# Nanobody variants against a Dothideomycetes thioesterase domain-containing protein

Target, a thioesterase domain-containing protein from Dothideomycetes: MADTSAFQQRMADMKEMFQGLEPEDRIMLILRGIQTLDDRFTAEFFDDTFKFVGVTRPKDGTAVVTFSFPVKKFYTNIMGSLHGGAQATIFDAVTTLALQAVAEPEKGQWLEGGGVSRTLNVTYLRPAPEGERVLLECEVVHAGKRLCLLRGVMKRERDGAIISTCEHNKSVVERGNDWKL

Starting nanobody, numbered sequentially along the chain: EVQLLESGGGLVQAGDSLRLSCAASGRTRRLLSMGWFRQAPGKEREFVAAILLPVDATYYADSVKGRFTISRDNAKNTVYLQMNSLKPEDTAIYYCAADTDLFVVGRWRRNGGAYWGQGTQVTVSS

Structure prediction before any mutation:
């Protein structure tokens, strides 16, 4: 069981590591860390076929981070299409990674576990059968001091048709009063 | 499990170069970091260099910056330590270490990795 001092040390270690890395490298490192976990709920969703594609920054303080993955059989519903719950799980984890594109390591902003989700709203528009390649665009719409708004869009890679969309609101964990676990 | 095998140690003269190798075997697909520690006689083990495998980010102790280079051969699961301009104070047993934990950089400086090799002796004569 982790205690408060162990958690604080781990967060300090993370800040030190990330201050020396470009945003793209931070995203790839975190994704690879997720891909190596084998004892978490999400372990089955992120294998080596889940790829970071790139980052664009349409304007200051925002970013779009793009990933690509194939619909694997494990992720399908009984009709053979990408499961709605799998989409929600992927959106939850992966839109949070997009914060690294706007995070400021020197200030500790959004590097401290990516905050907590307040809402995760997914709209399902089209099926994606097994074998379909999905392009997942994760947008940082706004990243403030205490709240952020993230958006996700899953598209069929072959023609750009929208599979689903996500709106993900997150908040920081309150830290200013030496919170105990 | 992961096994680490160091090689390339030996006796050299001050100013010479030497390359250490660390070959990883076993369940290596999950490794996120590899690196080197050293221990001189009568001294505590100290961090030398580390590499974060997914992104090839490298870290060095101040005492070796500019002289030592850590690199890897991804195809062979092998990490190298190129040691140039060797000094007598570089004499030590060099240990390879590795880990699967994402958040290990500060931990490397304090504790090293979860997996350790047996060490290889490097002796630098004046």

All structures and binding effects described here are computed predictions, not experimental observations.

## 1. Ala57Lys + Gly106Val

The starting nanobody is the first template, the design against which a variant is compared. Its Ala57 (CDR2) grazes target Leu21, and Gly106 (CDR3) grazes target Asp13 and Glu16.

Predicted affinity increases, and this variant becomes the template. Lys57 hydrogen-bonds to the backbone of target Gly20 and lies against Leu21, while Val106 rests on Asp13 and Glu16. Both larger side chains probably fill unused space, although their contributions cannot be separated.

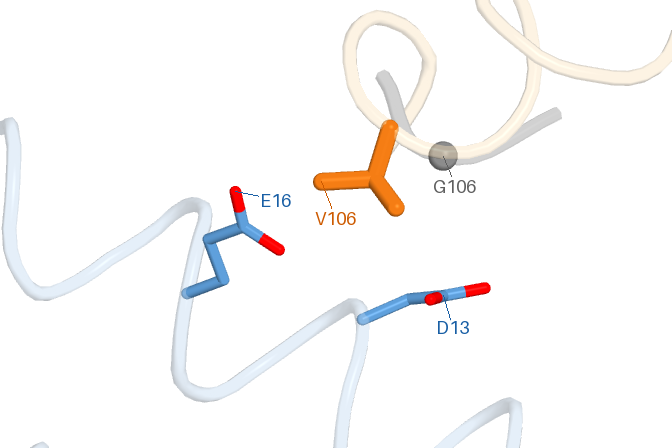
Gly106Val beside target Asp13 and Glu16, with the old residue gray, the new one orange and target residues blue. In every panel, a dashed line is a polar contact in that particular model; a bond that most other predictions lack is treated as absent in the text.

## 2. Arg29Asn + Arg30Ser + Leu52Lys + Pro54Tyr

In CDR1, Arg29 pairs with target Asp48, hydrogen-bonds through backbone atoms with Arg32 and Gln35, and touches Thr36. Binder Arg30 meets target Thr36 and Asp38. In CDR2, Leu52 contacts target Leu21, and Pro54 contacts Leu29 and Arg32.

Predicted affinity decreases sharply, and no reliable binding arrangement emerges. Removing salt bridges while placing a charge and a bulky ring near a hydrophobic surface may be responsible.

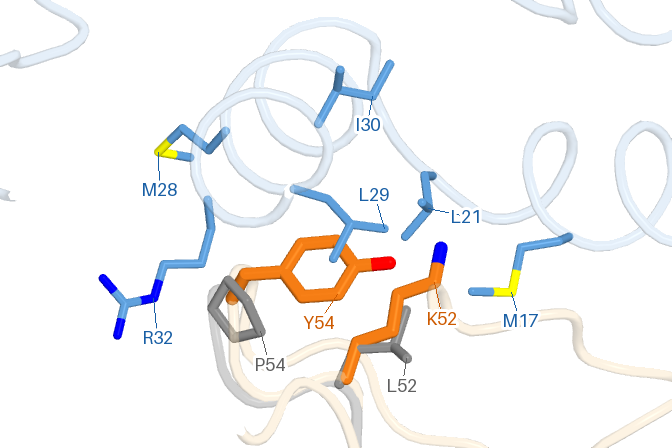
Pro54Tyr and Leu52Lys, superposed on the template's pose, near target Met17, Leu21, Leu29 and Arg32.

## 3. Lys57Asp + Val106His

Binder Lys57 engages target Gly20 and Leu21, and Val106 sits against target Asp13 and Glu16.

The variant is predicted to bind far more weakly and cannot be placed with confidence. Aspartate cannot donate a hydrogen bond as lysine does and may be repelled by nearby target Asp25. Histidine may also be too bulky for its site.

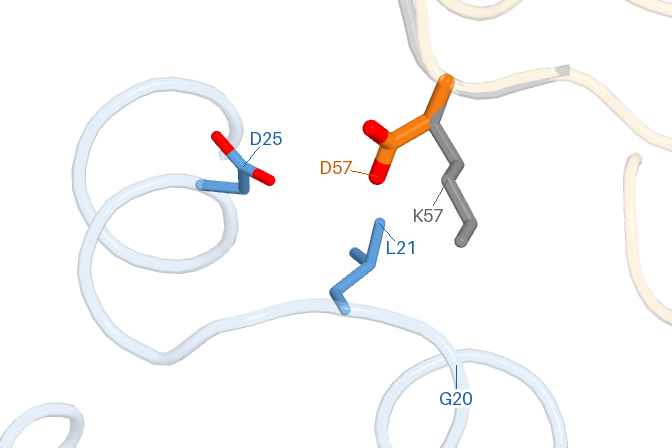
Lys57Asp, superposed on the template's pose, with target Gly20, Leu21 and Asp25.

## 4. Arg29Gln + Leu52Asp + Tyr59Arg + Leu102Tyr

Binder Arg29 holds target Asp48 and the Arg32 to Thr36 stretch. Leu52 contacts target Leu21, Tyr59 (CDR2) brushes Met17 and Leu21, and Leu102 (CDR3) lies on Leu29.

The combination is predicted to be very harmful, leaving the pose uncertain. Plausible causes include loss of the Asp48 salt bridge, charges beside nonpolar residues and crowding by Tyr102.

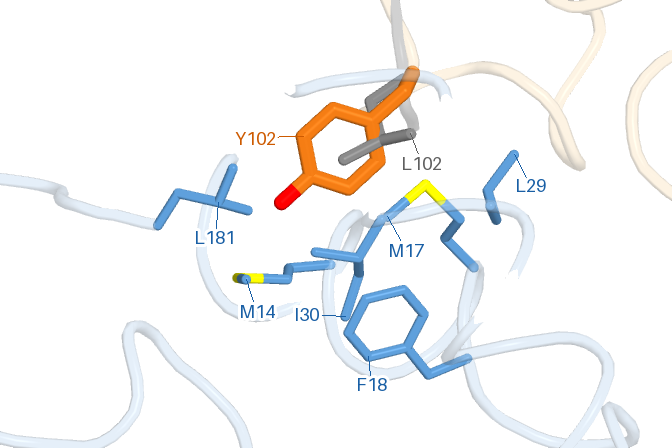
Leu102Tyr among target Met14, Met17, Phe18, Leu29 and Ile30.

## 5. Arg30His + Arg110Phe

Binder Arg30 touches target Thr36 and forms a salt bridge with Asp38, while Arg110 (CDR3) forms one with target Asp13.

These replacements are predicted to diminish binding. The nanobody shifts, His30 keeps only the Thr36 contact, and Phe110 finds no stable partner. The cost probably lies in lost charge pairing, though it need not fall equally on both positions.

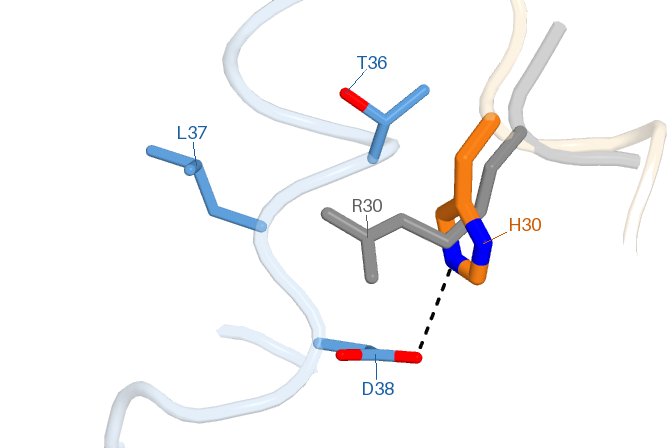
Arg30His with target Thr36, Leu37 and Asp38.

## 6. Leu52Ile + Val106Leu

Binder Leu52 rests on target Leu21, and Val106 on target Asp13 and Glu16.

Despite the conservative chemistry, predicted affinity decreases steeply, and no dependable pose is found. The contacts do not explain this, although altered branching or length could spoil a close fit at either site.

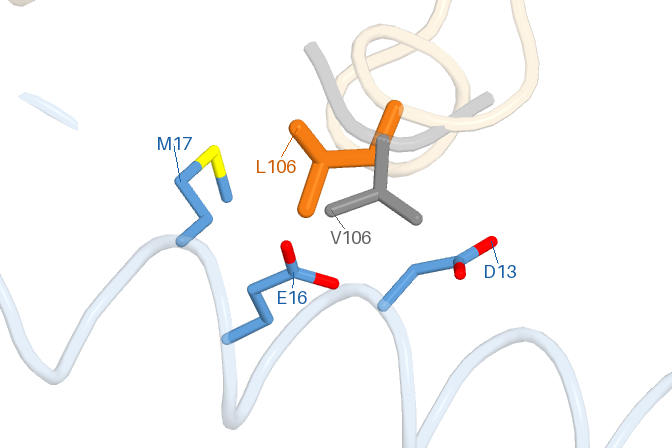
Val106Leu beside target Asp13, Glu16 and Met17.

## 7. Tyr59Lys + Leu102Lys

Binder Tyr59 lightly touches target Met17 and Leu21, and Leu102 contacts target Leu29.

The variant is predicted to bind more weakly. In a shifted pose, Lys59 pairs with target Glu16 and touches Met17, but Lys102 has no lasting contact. The new salt bridge apparently fails to compensate for removing a hydrophobic side chain from Leu29.

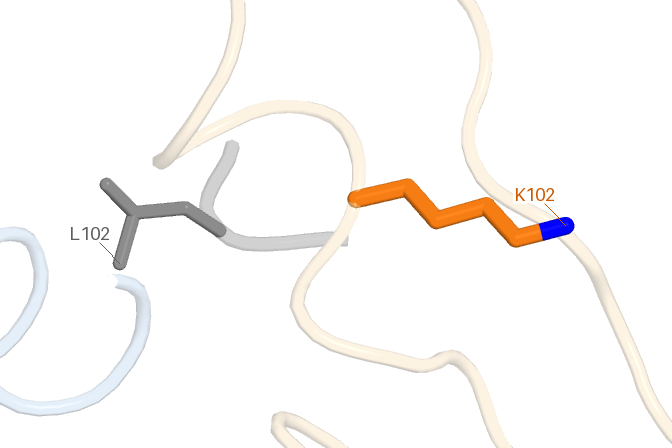
Leu102Lys, with the template superposed on the variant's pose and no target residue near enough to draw.

## 8. Arg30Gln + Leu52Tyr + Phe103Met + Val106Asn

Binder Arg30 meets target Thr36 and Asp38, and Leu52 meets Leu21. In CDR3, Phe103 lies on target Met14, and Val106 on Asp13 and Glu16.

The set is predicted to diminish binding greatly, with no convincing placement on the target. The cause is unresolved, but every variant so far that replaces Leu52 or Val106 has lost its pose, suggesting that one or both are sensitive.

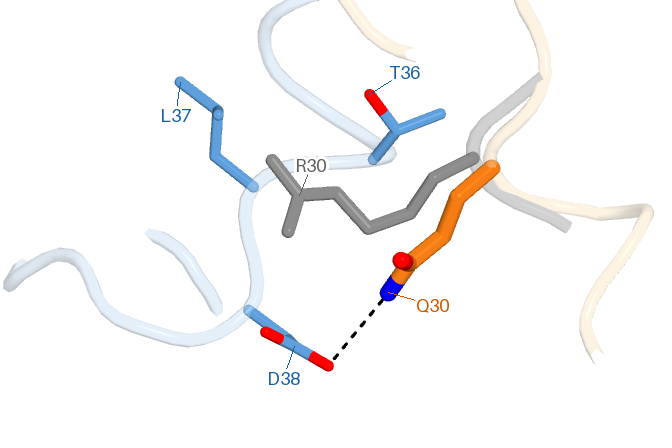
Arg30Gln near target Thr36, Leu37 and Asp38.

## 9. Arg27Ile + Arg109Tyr

Binder Arg27 (CDR1) and Arg109 (CDR3) form salt bridges with target Asp38 and Glu16, respectively.

The pair is predicted to be harmful. Neither new residue holds a contact, and as the nanobody moves, its Arg29 loses target Gln35 and Thr36. Neutral side chains cannot pair with these acids, which probably loosens the binder at both ends of the interface.

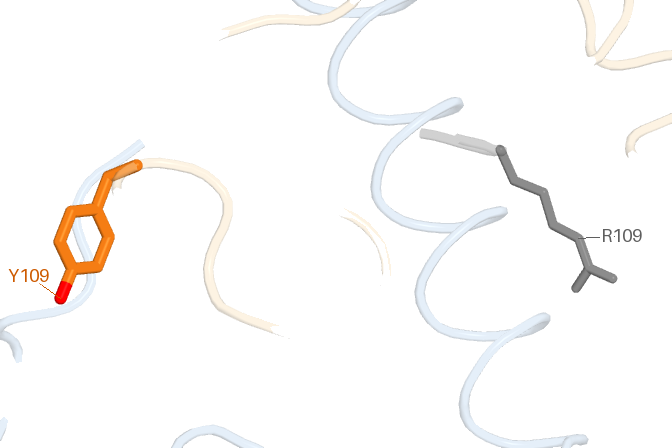
Arg109Tyr, with the template superposed on the variant's pose and no target residue within drawing range.

## 10. Arg30Ser + Val55Ile + Leu102Ile + Phe103Leu

Binder Arg30 contacts target Thr36 and Asp38, and Val55 (CDR2) contacts Asp25 and Met28. Binder Leu102 and Phe103 lie on target Leu29 and Met14, respectively.

Together these are predicted to boost binding, and the variant becomes the template. Leu103 spreads across target Arg10, Asp13, Met14 and Met17, perhaps fitting the helix better than a rigid ring. Ile55 additionally reaches Leu29, which Ile102 still touches. Ser30 only skims Thr36, so the Arg30 salt bridge appears dispensable here, pointing toward Arg110 as the costlier loss in variant 5.

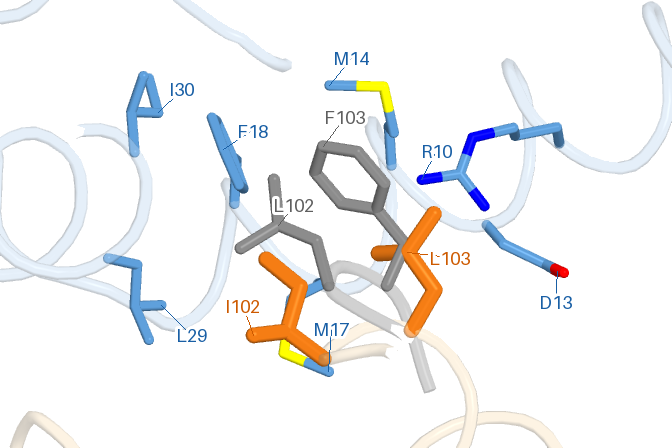
Phe103Leu and Leu102Ile against target Arg10, Asp13, Met14, Met17 and Leu29.

## 11. Val104Gly + Trp108Phe

Neither Val104 nor Trp108, both in CDR3, maintains contact with the target.

Predicted affinity increases, making this the new template. The new residues also lack stable contacts, while binder Ile55 trades target Leu29 for Leu21. The contacts offer no clear explanation, though the smaller residues may let the loop settle more favorably.

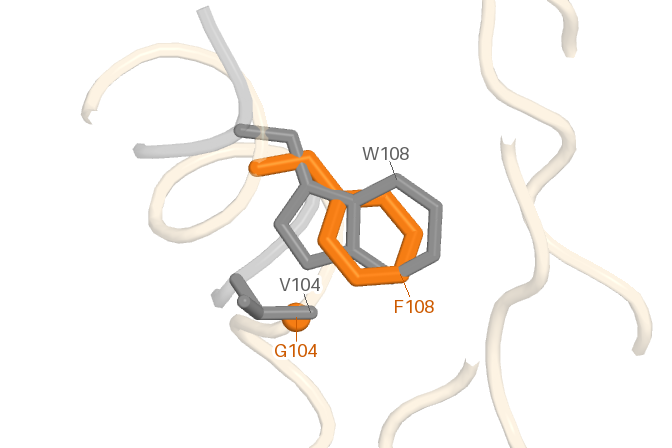
Val104Gly and Trp108Phe, with no target residue close enough to show.

## 12. Pro54Ile + Ile55His

Binder Pro54 lies against target Leu29 and Arg32, and Ile55 against Leu21, Asp25 and Met28.

The variant is predicted to bind much more weakly. Ile54 contacts target Met28 and Leu29 but misses Arg32, and His55 keeps Leu21 and Asp25 but loses Met28. Proline may be needed to shape CDR2, and polar histidine may suit this largely nonpolar patch poorly.

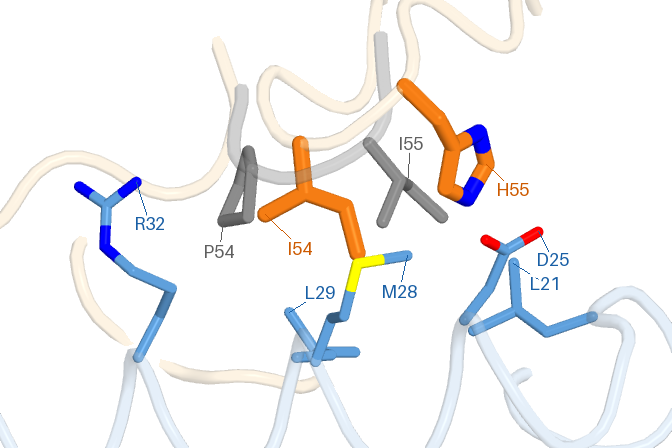
Pro54Ile and Ile55His with target Leu21, Asp25, Met28, Leu29 and Arg32.

## 13. Val105Ile + Asn111Gly + Gly112Glu + Gly113Ala

In the template, none of these CDR3 residues touches the target consistently.

The replacements are predicted to be helpful and are carried into the template. Ile105 and binder Leu52 now contact target Met17, although Pro54 loses Leu29 and Ile55 loses Leu21. Better burial of the methionine is a plausible cause, but positions 111 to 113, still without stable contacts, may contribute through loop shape.

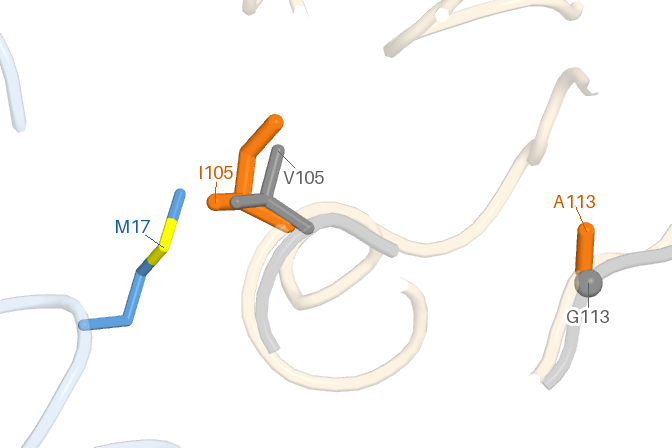
Val105Ile and Gly113Ala, shown with target Met17.

## 14. Arg27Lys + Leu32Met

Binder Arg27 pairs with target Asp38, and Leu32 (CDR1) rests on target Arg32.

The changes are predicted to be harmless but offer no clear gain, so the template stays. Lys27 preserves the salt bridge, and Met32 touches target Thr36 as well as Arg32. Retaining a positive charge and a flexible nonpolar side chain seems sufficient.

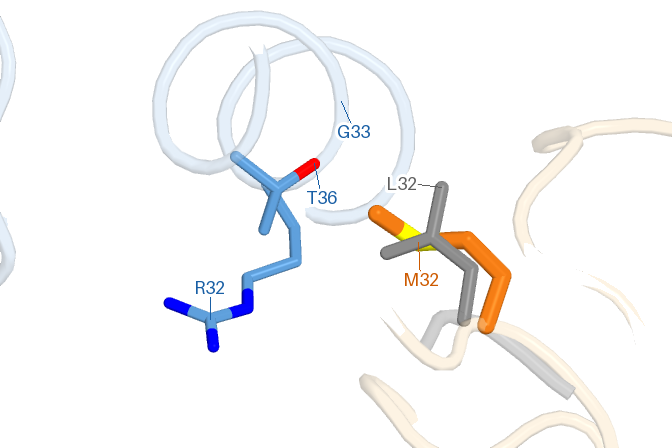
Leu32Met beside target Arg32, Gly33 and Thr36.

## 15. Leu32Pro + Tyr59Gly + Asp101Glu + Leu103Ile

Binder Leu32 contacts target Arg32, and Tyr59 grazes Met17 and Leu21. In CDR3, Asp101 pairs with target Arg10, and Leu103 covers Arg10, Asp13, Met14 and Met17.

Predicted affinity decreases markedly. Glu101 and Ile103 retain the earlier partners, but Gly59 loses touch and Pro32 meets target Thr36 instead of Arg32. Binder Arg29 also loses its bonds to target Arg32 and Asp48, suggesting that proline distorts CDR1.

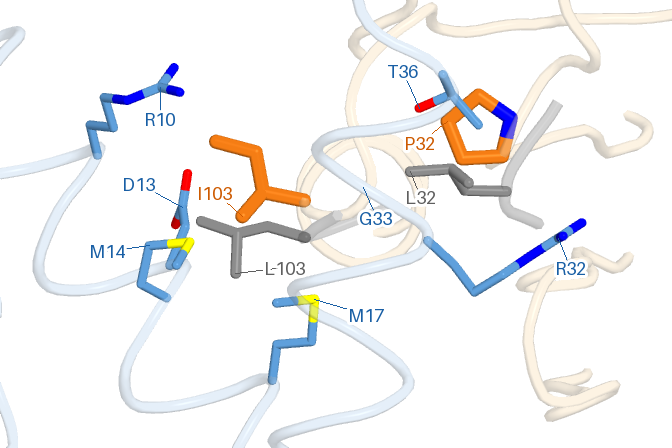
Leu103Ile and Leu32Pro with target Arg10, Asp13, Met14, Met17, Arg32 and Thr36.

## What the predictions favor

The best design is variant 13, which also carries the replacements from variants 1, 10 and 11. It is predicted to bind far more tightly than the starting nanobody, with a confidently modelled interface.

Final nanobody: EVQLLESGGGLVQAGDSLRLSCAASGRTRSLLSMGWFRQAPGKEREFVAAILLPIDKTYYADSVKGRFTISRDNAKNTVYLQMNSLKPEDTAIYYCAADTDILGIVRFRRGEAAYWGQGTQVTVSS

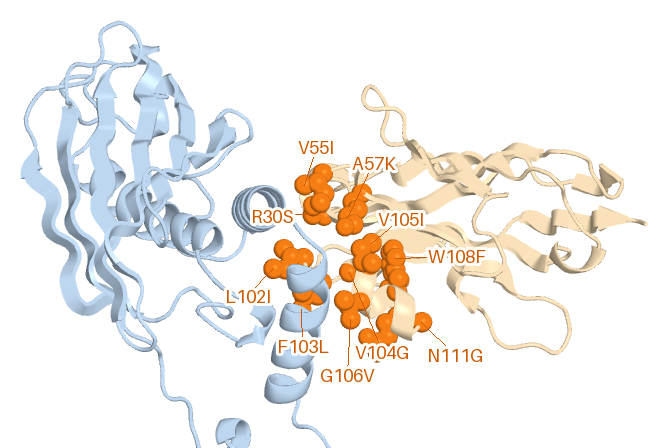
The final complex, with the target pale blue, the nanobody pale orange and side chains that differ from the start as orange spheres.

The predictions favor aliphatic side chains over the target's hydrophobic helical surface. Binder Leu103 covers target Met14 and Met17, Ile105 and Val106 also meet Met17, Ile102 sits on Leu29, Leu52 spans Met17, Leu21 and Leu29, and Ile55 meets Met28. Binder Pro54 and leucine or methionine at position 32 lie against target Arg32.

Around this core, the models favor complementary charges: binder Arg29 with target Asp48, Arg109 with Glu16, Arg110 with Asp13, arginine or lysine at 27 with Asp38, and Asp101 with Arg10. Binder Lys57 adds a hydrogen bond to the backbone of target Gly20, whereas position 30 tolerates serine.

The predictions argue against neutralizing these paired basic residues, putting charged or bulky polar groups at binder positions 52, 55 and 102, introducing proline at 32, and replacing Leu52, Pro54 or Val106. Because every variant combines replacements, these preferences for individual positions remain inferences.